# Fitting a minibinder to a pentapeptide repeat protein

A surface that mixes charged and aromatic side chains poses a double problem: a binder must cover the rings without leaving nearby charges buried and unpaired. The site considered here, on a pentapeptide repeat-containing protein from Sphingobacteriaceae, was such a surface, built mostly from loops.

Target sequence: MKILFATDNVLELPFTTLIGSNLNGLNLHRAIFEGIDIHGATFINSDLRGAFMANANAAACDFGGASLITAYFMNALLNKANLQNTKAFFCNFNKADLSQANLNNADIHGADFTETTLLGTIMTCCNIDGVNFKDAVYDKFTVWPVEFDPISAGCIKID

The starting design was a 78-residue minibinder: GSFYEDLDKEEVQKMIENLKMIEEIVEKDPDLKKKMKELKKILKLFKDGTVKPSQAPKLANKAHELLIDIVEKVKEKQ

Computed backbone of the complex, before any changes:
């Protein structure tokens, strides 16, 4: 399998599929996963700064500890993904499905969460300042930081 | 064109908003200030619709690199 980069570099991997693959500790800076099915892949402690994940199926991926600074997840499937301890400053999650994802201790300063699905999502982020939550949808199972008011931030609660 | 090879008006506006959130920190660092000025110049070209299609991938790549570099260095100061 080949991973393409916006820098025209290519990383050749001995995998027949990226689904469920081990991509831990790799330099994937500006790697291109747009529209690709990578569900269940692991990216633990990987460098994904500026990576292009728009429209990707990244369900159940493990991004634990990864750097996602300015990464692009517009319309991505991230349901049940592990995003714990990530550096996701200014990450773009617009319209992403984050249902049942875990963002505990993630730094999401300035990230775009507009129109996200946050049903049952663990949102106990270590930095939630400057995040745009307009029209993000959550439910009674979503876990927010202490004293955070999702309604005031523009979220929509559903039963 | 693919998102990583061009910048549409929505992405330009999003990058401009990101820069506003960090502008005060950037203004105190001459190197970051220079990078921000360069990034804003590129963003204006896309916003004004003056980028030729043949130049768009190079300019879009430059804008993404500048944004990543600025944001990362701002966070290092915190």
């Amino acid at each position: 399998m080949k991973i393409l980069f916006a820098t025209d570099n290519v990383l050749e991997l001995p995998f027949t599929t990226l689904i469920g693959s081990n991509l831990n500790g790799l330099n994937l800076h500006r790697a291109i996963f747009e529209g690709i099915d990578i569900h269940g892949a692991t990216f633990i402690n990987s460098d994904l700064r500026g990576a292009f994940m728009a429209n990707a199926n990244a369900a159940a991926c493990d991004f634990g500890g990864a750097s996602l600074i300015t990464a692009y997840f517009m319309n991505a499937l991230l349901n049940k993904a592990n995003l714990q301890n990530t550096k996701a400053f200014f990450c773009n999650f617009n319209k992403a499905d984050l249902s049942q994802a875990n963002l505990n201790n993630a730094d999401i300063h300035g990230a775009d969460f507009t129109e996200t699905t946050l049903l049952g999502t663990i949102m106990t982020c270590c930095n939630i300042d400057g995040v745009n939550f307009k029209d993000a949808v959550y439910d009674k199972f979503t876990v927010w930081p202490v004293e955070f008011d999702p309604i005031s931030a523009g979220c929509i609660k559903i039963d | 064109g693919s998102f990583y090879e061009d910048l549409d008006k929505e992405e330009v506006q999003k990058m401009i908003e990101n820069l506003k959130m960090i502008e005060e920190i950037v203004e105190k660092d001459p190197d970051l200030k220079k990078k921000m000025k360069e990034l804003k110049k590129i963003l204006k070209l896309f916003k004004d619709g003056t980028v030729k299609p043949s130049q768009a991938p190079k300019l879009a790549n430059k804008a993404h690199e500048l944004l990543i570099d600025i944001v990362e260095k701002v966070k290092e100061k915190q």

All structures and binding effects were computed from models of the interface, and none was measured. The binder met the target through its N-terminal loop, helix 1 and helix 3. Each trial altered the best design so far, called the incumbent.

## The contact face of helix 3

Trial 1 made the substitution His64Val. The histidine had packed against target Arg30, Phe52 and Tyr72 and hydrogen-bonded to the tyrosine. According to the prediction, the binder became no better or worse at holding the target, and the starting design was kept. Valine reached only Arg30, and binder Ile68 and Val71 lost some packing. Binder Glu11, however, picked up a hydrogen bond to target Tyr72, which may have compensated.

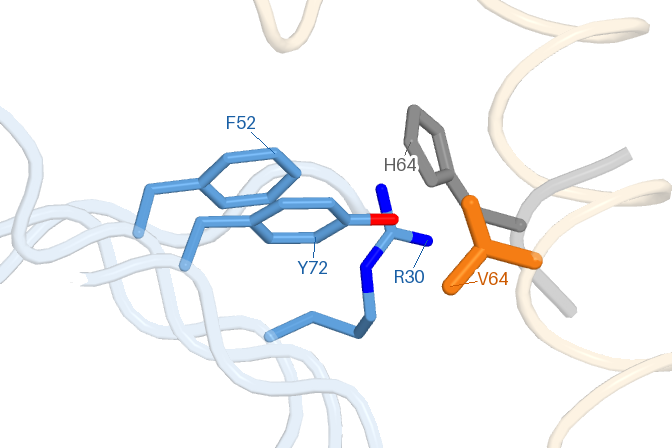
His64Val beside target Arg30, Phe52 and Tyr72, with the old side chain gray, the new one orange and target residues blue. Dashes in these pictures mark polar contacts in a single prediction; the text goes by what most predictions agree on, which may be fewer bonds.

Trial 2 combined Asn61Asp and Glu72Trp in helix 3. Asn61 had hydrogen-bonded to target Arg30, and Glu72 had formed a salt bridge with target Arg49. Predicted binding worsened, and the pair was dropped. The variant could not be placed reliably on the target. Losing the salt bridge was a plausible cause, though this trial could not separate the substitutions.

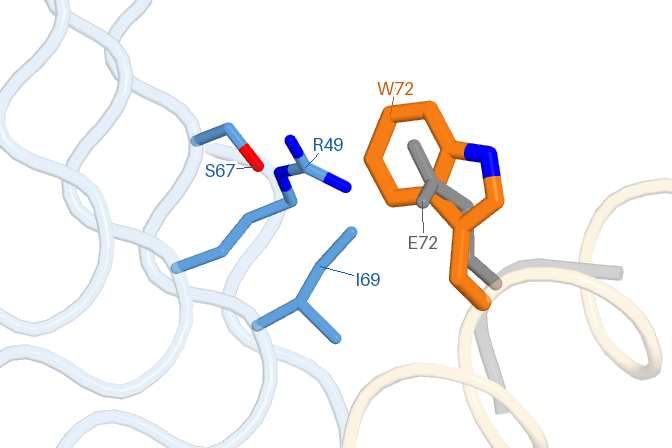
Glu72Trp with target Arg49, Ser67 and Ile69.

Trial 3 introduced Leu67His, where leucine had rested on target Thr70. The change was predicted to help binding, and the variant became the incumbent. Histidine touched the same threonine, while binder Phe3 gained contact with target Ala54. A polar ring might suit a hydroxyl-bearing neighbor, but the contacts offered no clear explanation.

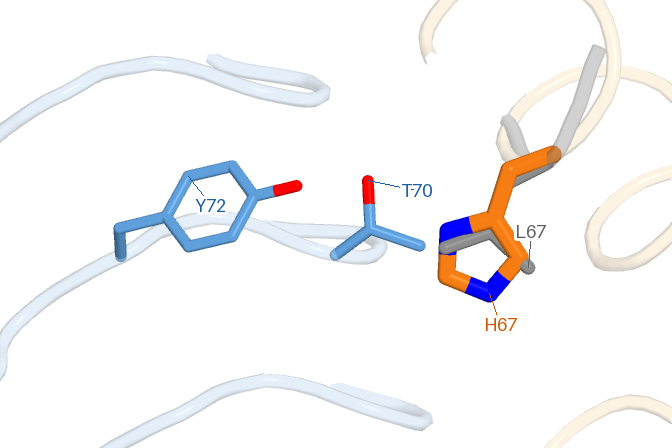
Leu67His with target Thr70 and Tyr72.

Trial 4 paired Pro57Lys with Lys75Met, toward opposite ends of helix 3. Pro57 had lacked a steady contact, whereas Lys75 had lain against target Phe89 and formed a salt bridge with Asp107. The computed effect on binding was favorable, and both substitutions were carried forward. Lys57 formed a salt bridge with target Asp8, and Met75 packed against target Phe89 and His109. A new charge pair and a flexible nonpolar chain beside the rings could each have contributed.

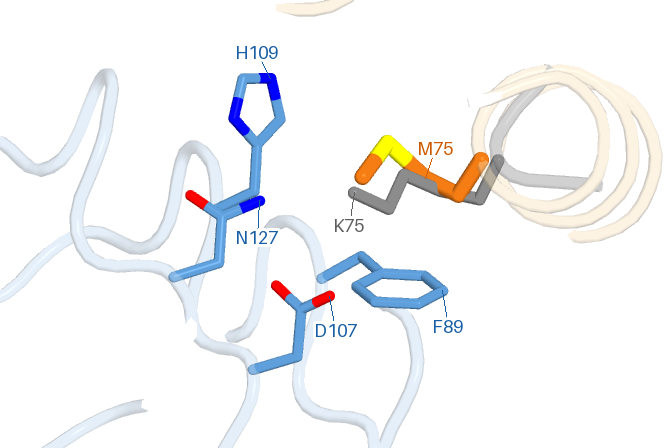
Lys75Met with target Phe89, Asp107, His109 and Asn127.

Trial 5 tested Glu65Tyr. In this incumbent, the glutamate only grazed target Thr7 and Arg30. According to the prediction, the substitution left the binder worse at holding the target, so it was rejected. Tyrosine merely brushed Arg30, and binder Ile68 lost contact with target His29. A negative charge near the arginine was probably useful even without close contact.

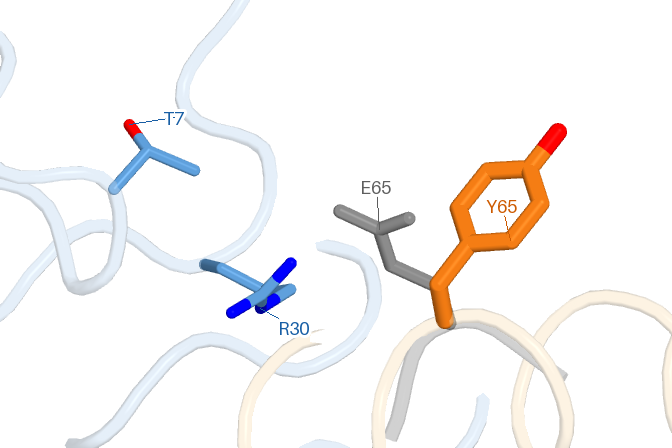
Glu65Tyr with target Thr7 and Arg30.

Trial 6 applied Asn61Asp alone, replacing the amide that hydrogen-bonded to target Arg30. Predicted binding held steady, and the incumbent stayed. Aspartate made a salt bridge with Arg30, and binder Lys57 gained a hydrogen bond to the backbone of target Ala6. The extra attraction may have been offset by the cost of stripping water from a carboxylate. This result cast suspicion on Glu72Trp in trial 2, although the background had since changed.

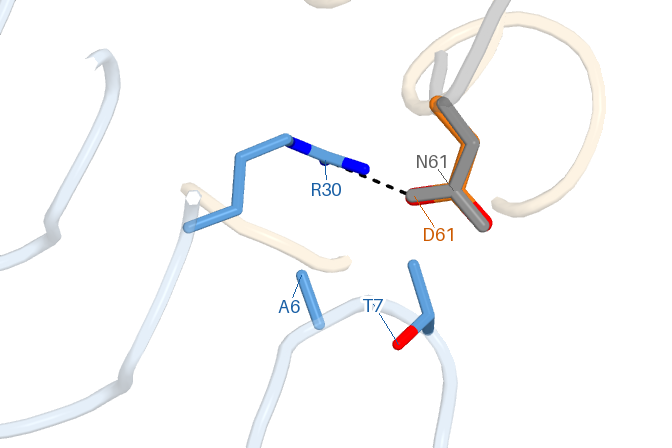
Asn61Asp with target Ala6, Thr7 and Arg30.

## Helix 1, the N-terminal loop and the Arg30 region

Trial 7 joined Asn18Val in helix 1 to Asn61Glu. Asn18 had packed on target Phe90, and Asn61 had hydrogen-bonded to target Arg30. The pair was predicted to hurt binding severely and was discarded. Val18 still touched Phe90, but Glu61 bonded to Arg30 through its backbone, with no salt bridge. Helix 1 gained contacts while binder His64, Ile68 and Val71 each lost some, suggesting a shifted fit that either substitution could have caused.

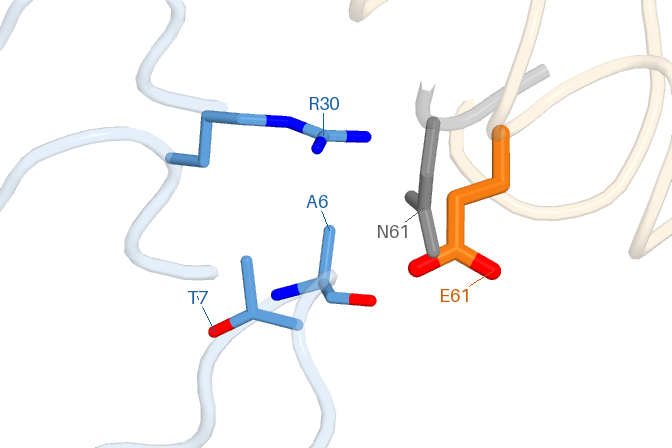
Asn61Glu with target Ala6, Thr7 and Arg30.

Trial 8 made Phe3Tyr and His64Asp. Phe3, in the N-terminal loop, had packed on target Phe52, Tyr72 and Met74, while His64 had lain against target Arg30, Phe52 and Tyr72. The computed effect on binding was neutral, and neither was kept. Tyr3 gave up Tyr72 but reached target Glu34 and Ala54. Asp64 lost the aromatic packing, preserved the hydrogen bond to Tyr72 and added a salt bridge with Arg30. Gains and losses apparently balanced.

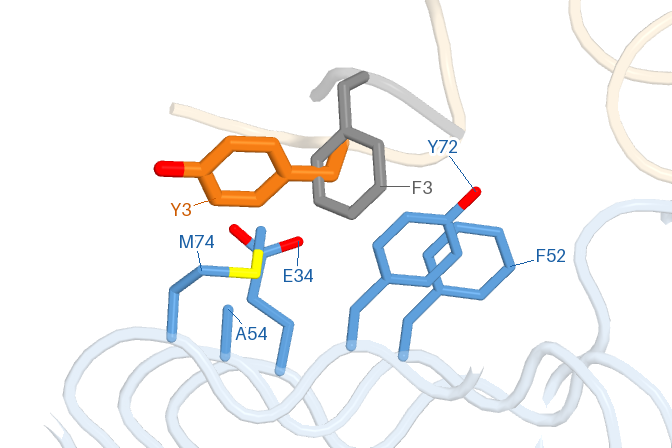
Phe3Tyr with target Glu34, Phe52, Ala54, Tyr72 and Met74.

Trial 9 introduced Ala60Tyr in helix 3, where alanine had scarcely reached target Arg30. According to the prediction, this made the binder better at holding the target, and the variant became the incumbent. Tyrosine touched target Ala6, Arg30 and Phe52 only lightly. Elsewhere, binder Tyr4 hydrogen-bonded to target Glu34, binder Lys57 bonded to the backbone of target Ala6, and binder Phe3 left the target surface. The benefit may therefore have been indirect, arising from rearranged neighbors.

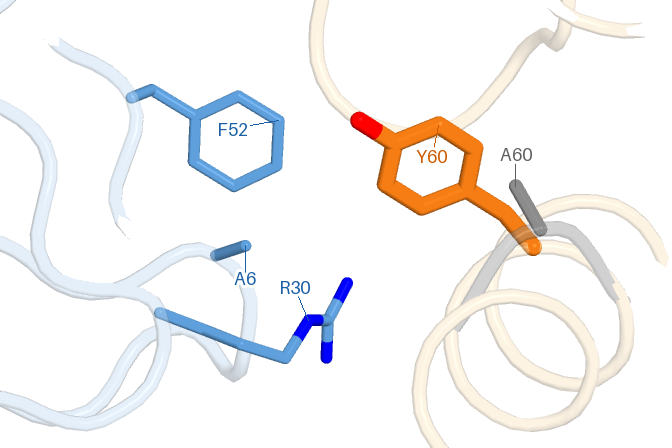
Ala60Tyr with target Ala6, Arg30 and Phe52.

Trial 10 tested Phe3Leu, at a position that now had no persistent target contact. Predicted binding remained about the same, and phenylalanine was retained. Leucine also stayed clear of the target, which probably explained the indifference.

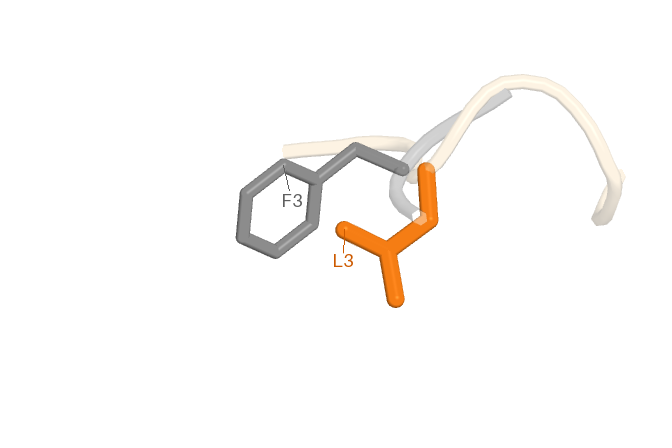
Phe3Leu, with no target residue near enough to be drawn.

## The flanks of the interface

Trial 11 combined Asn18His and Glu72Lys. Asn18 had touched target Phe90, while Glu72 had paired with target Arg49 and packed on Ile69. The change was predicted to hurt binding greatly and was rejected. No dependable model of the complex emerged. Lysine would have set a positive charge beside the arginine, a likely source of repulsion, but this trial alone could not assign the cause.

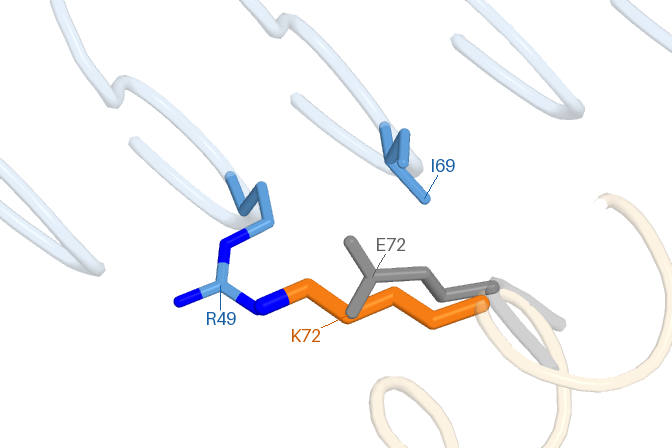
Glu72Lys laid onto the earlier design's pose, with target Arg49 and Ile69.

Trial 12 made His64Asn and Met75Lys. His64 had packed on target Arg30, Phe52 and Tyr72, and Met75 on target Phe89 and His109. The computed effect on binding was strongly unfavorable, so the incumbent stood. Asn64 kept only the hydrogen bond to Tyr72. Lys75 recovered its salt bridge with target Asp107 but lost His109. Binder Phe3 returned to the surface, and the hydrogen bonds gained in trial 9 disappeared. Reduced packing at either position could have contributed.

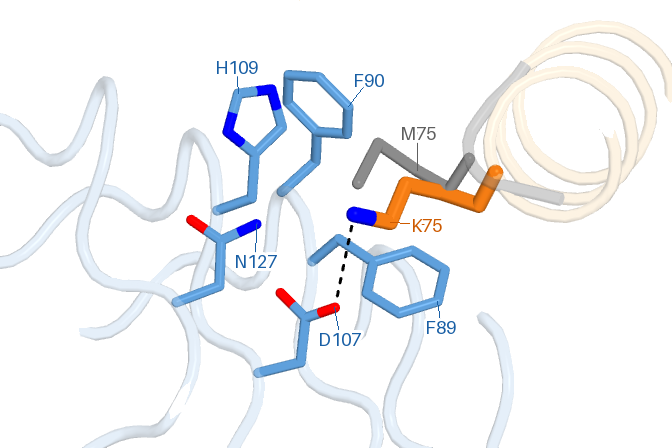
Met75Lys with target Phe89, Phe90, Asp107, His109 and Asn127.

Trial 13 introduced Lys57Ala. The lysine had formed a salt bridge with target Asp8 and a hydrogen bond to the backbone of Ala6. According to the prediction, the binder became worse at holding the target, and lysine stayed. Alanine made no lasting contact, and binder Tyr4 lost its packing on Ala6. The long, charged side chain thus appeared to secure this edge of the interface.

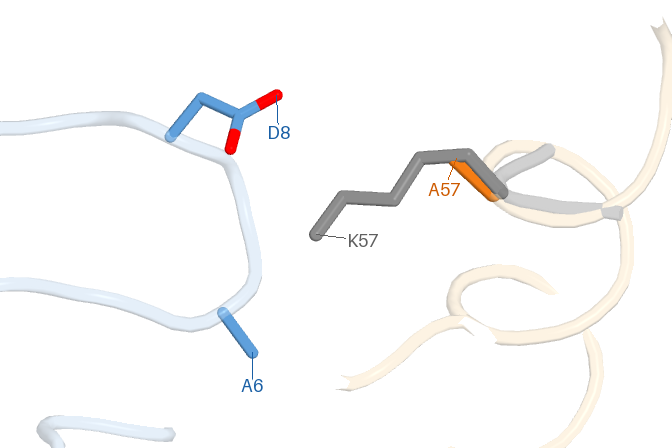
Lys57Ala with target Ala6 and Asp8.

Trial 14 tested Glu72Asp, shortening the acid that paired with target Arg49 and rested on Ile69. Predicted binding worsened, and glutamate was kept. Aspartate preserved both interactions, so the contacts did not account for the decline. One methylene less may have made the salt bridge geometry poorer.

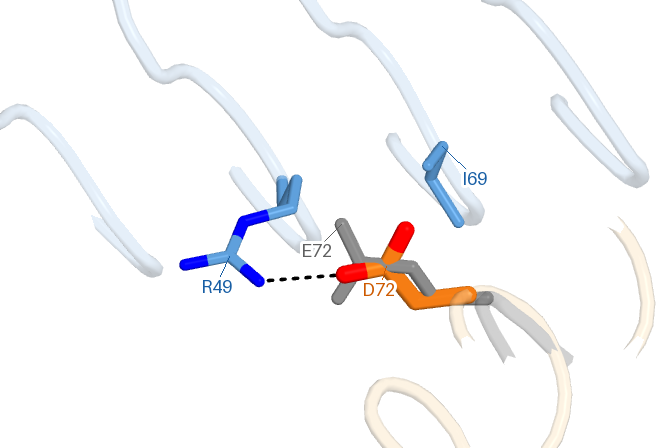
Glu72Asp with target Arg49 and Ile69.

Trial 15 combined Glu65Trp and Glu72Tyr. In this incumbent, Glu65 packed against and hydrogen-bonded to target His29 and formed a salt bridge with Arg30, while Glu72 paired with target Arg49. The change was predicted to hurt binding severely and was dropped. The modelled placement was too uncertain to yield contacts. Both arginines would have lost an acidic partner, for which aromatic bulk was probably a poor replacement.

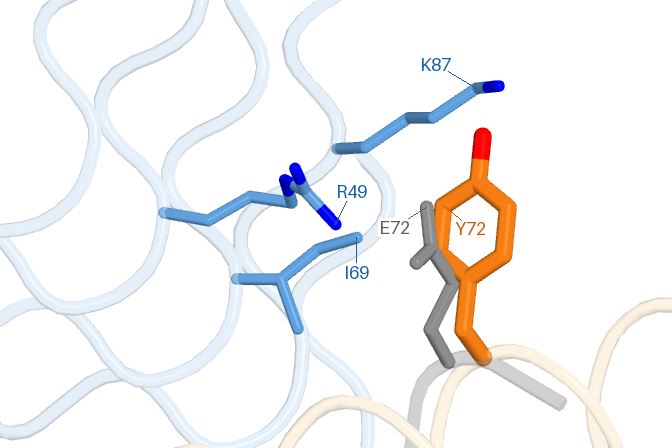
Glu72Tyr with target Arg49, Ile69 and Lys87.

## Around the target's aromatic rings

Trial 16 made His64Tyr, replacing the ring that packed on target Arg30, Phe52 and Tyr72 and hydrogen-bonded to the last. The computed effect on binding was unfavorable, and histidine remained. Tyrosine kept the packing but lost the hydrogen bond, and those gained in trial 9 vanished too. Since valine had been tolerated without bonding to Tyr72, albeit in an earlier background, the larger ring may have mattered mainly by disturbing its neighbors.

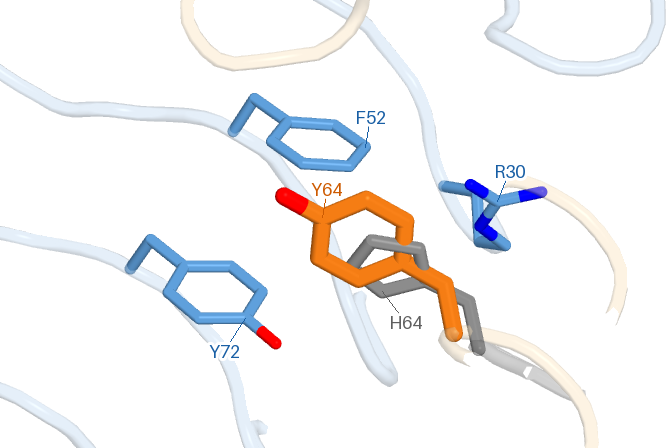
His64Tyr with target Arg30, Phe52 and Tyr72.

Trial 17 applied Asn18His alone, where asparagine had packed on target Phe90. According to the prediction, the binder was no better or worse at holding the target, and the incumbent was unchanged. Histidine made the same contact, while binder Glu11 bonded to target Tyr72 and binder Val71 reached target Phe89. Because trial 11 had used the same incumbent, this tolerance pointed to Glu72Lys as the main cause of that decline.

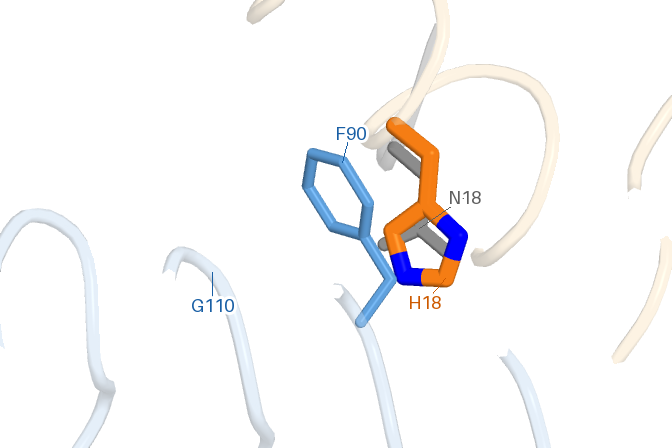
Asn18His with target Phe90 and Gly110.

Trial 18 introduced His64Arg into the site bounded by target Arg30, Phe52 and Tyr72. Predicted binding worsened sharply, and the substitution was rejected. Arginine hydrogen-bonded to target Thr70 and Tyr72 and to the backbone at Gly50 and Thr70, but brought its positive charge close to Arg30. The hydrogen bonds from trial 9 were again lost. Repulsion and displaced neighbors probably outweighed the new bonds.

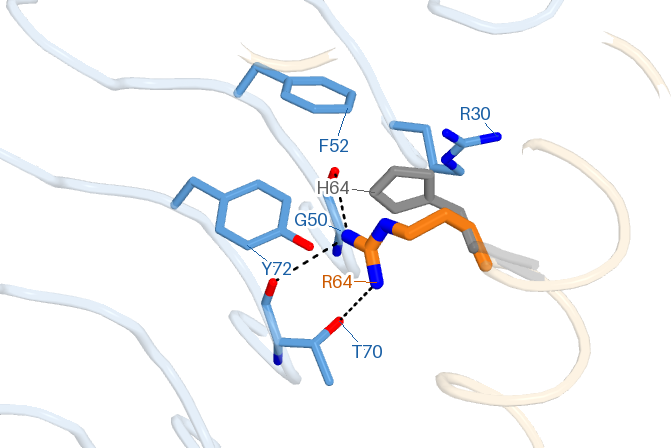
His64Arg with target Arg30, Gly50, Phe52, Thr70 and Tyr72.

Trial 19 paired Ile22Arg in helix 1 with Glu65Gln. Ile22 had packed on target Phe90, and Glu65 had engaged target His29 and Arg30. The change was predicted to hurt binding greatly, and neither substitution was kept. Arg22 left Phe90 and hydrogen-bonded to target His109, while Gln65 retained the His29 hydrogen bond but no salt bridge. The N-terminal loop rearranged, and binder Lys57 and His64 lost hydrogen bonds. Either the lost nonpolar packing or the lost charge could have been responsible.

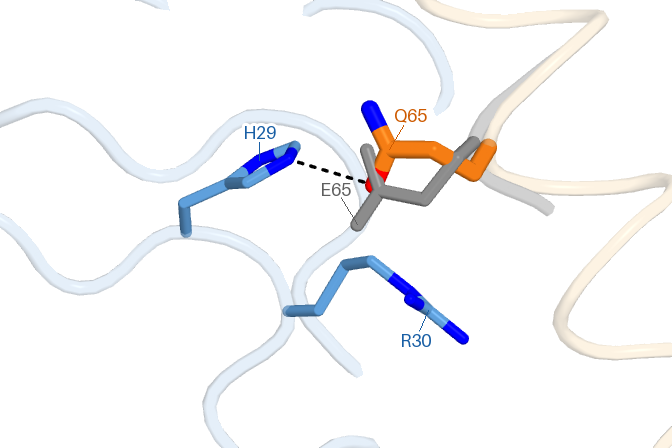
Glu65Gln with target His29 and Arg30.

## The complete interface

The best design overall was that of trial 9, carrying Pro57Lys, Ala60Tyr, Leu67His and Lys75Met. It was predicted to bind far better than the starting design, with a confidently modelled interface.

Final sequence: GSFYEDLDKEEVQKMIENLKMIEEIVEKDPDLKKKMKELKKILKLFKDGTVKPSQAKKLYNKAHELHIDIVEKVMEKQ

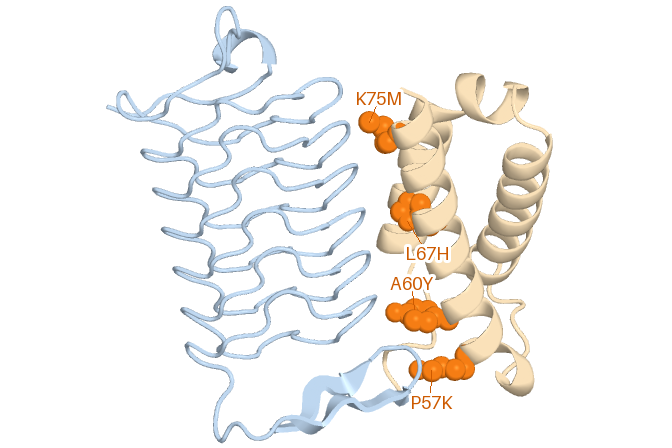
The final complex, with the target pale blue, the binder pale orange and side chains that differ from the start as orange spheres.

## What the target asked of a binder

The predictions favored charge complementarity along helix 3: Lys57 for target Asp8, Glu65 for target His29 and Arg30, and Glu72 for target Arg49, where even aspartate fell short. Either asparagine or aspartate served at position 61.

Among these charges, the predictions favored Tyr60, His64 and His67, although valine and aspartate were tolerated at 64 in earlier backgrounds, the latter alongside Phe3Tyr. Met75 suited target Phe89 and His109 but was never tested in isolation. Binder Met21, Ile22 and Val71 covered target Phe90, Ile68 packed between target Arg30 and Arg49, Tyr4 lay on target Ile32 and Phe52, and Lys14 paired with target Asp112. These roles rested mainly on modelled contacts. Binder positions 3 and 18 allowed some variation.

The predictions disfavored positive charge beside target Arg30 or Arg49, aromatic replacements for the glutamates facing them, and side chains larger than histidine at position 64. New hydrogen bonds or salt bridges did not by themselves signal a predicted gain, especially when they displaced interactions elsewhere.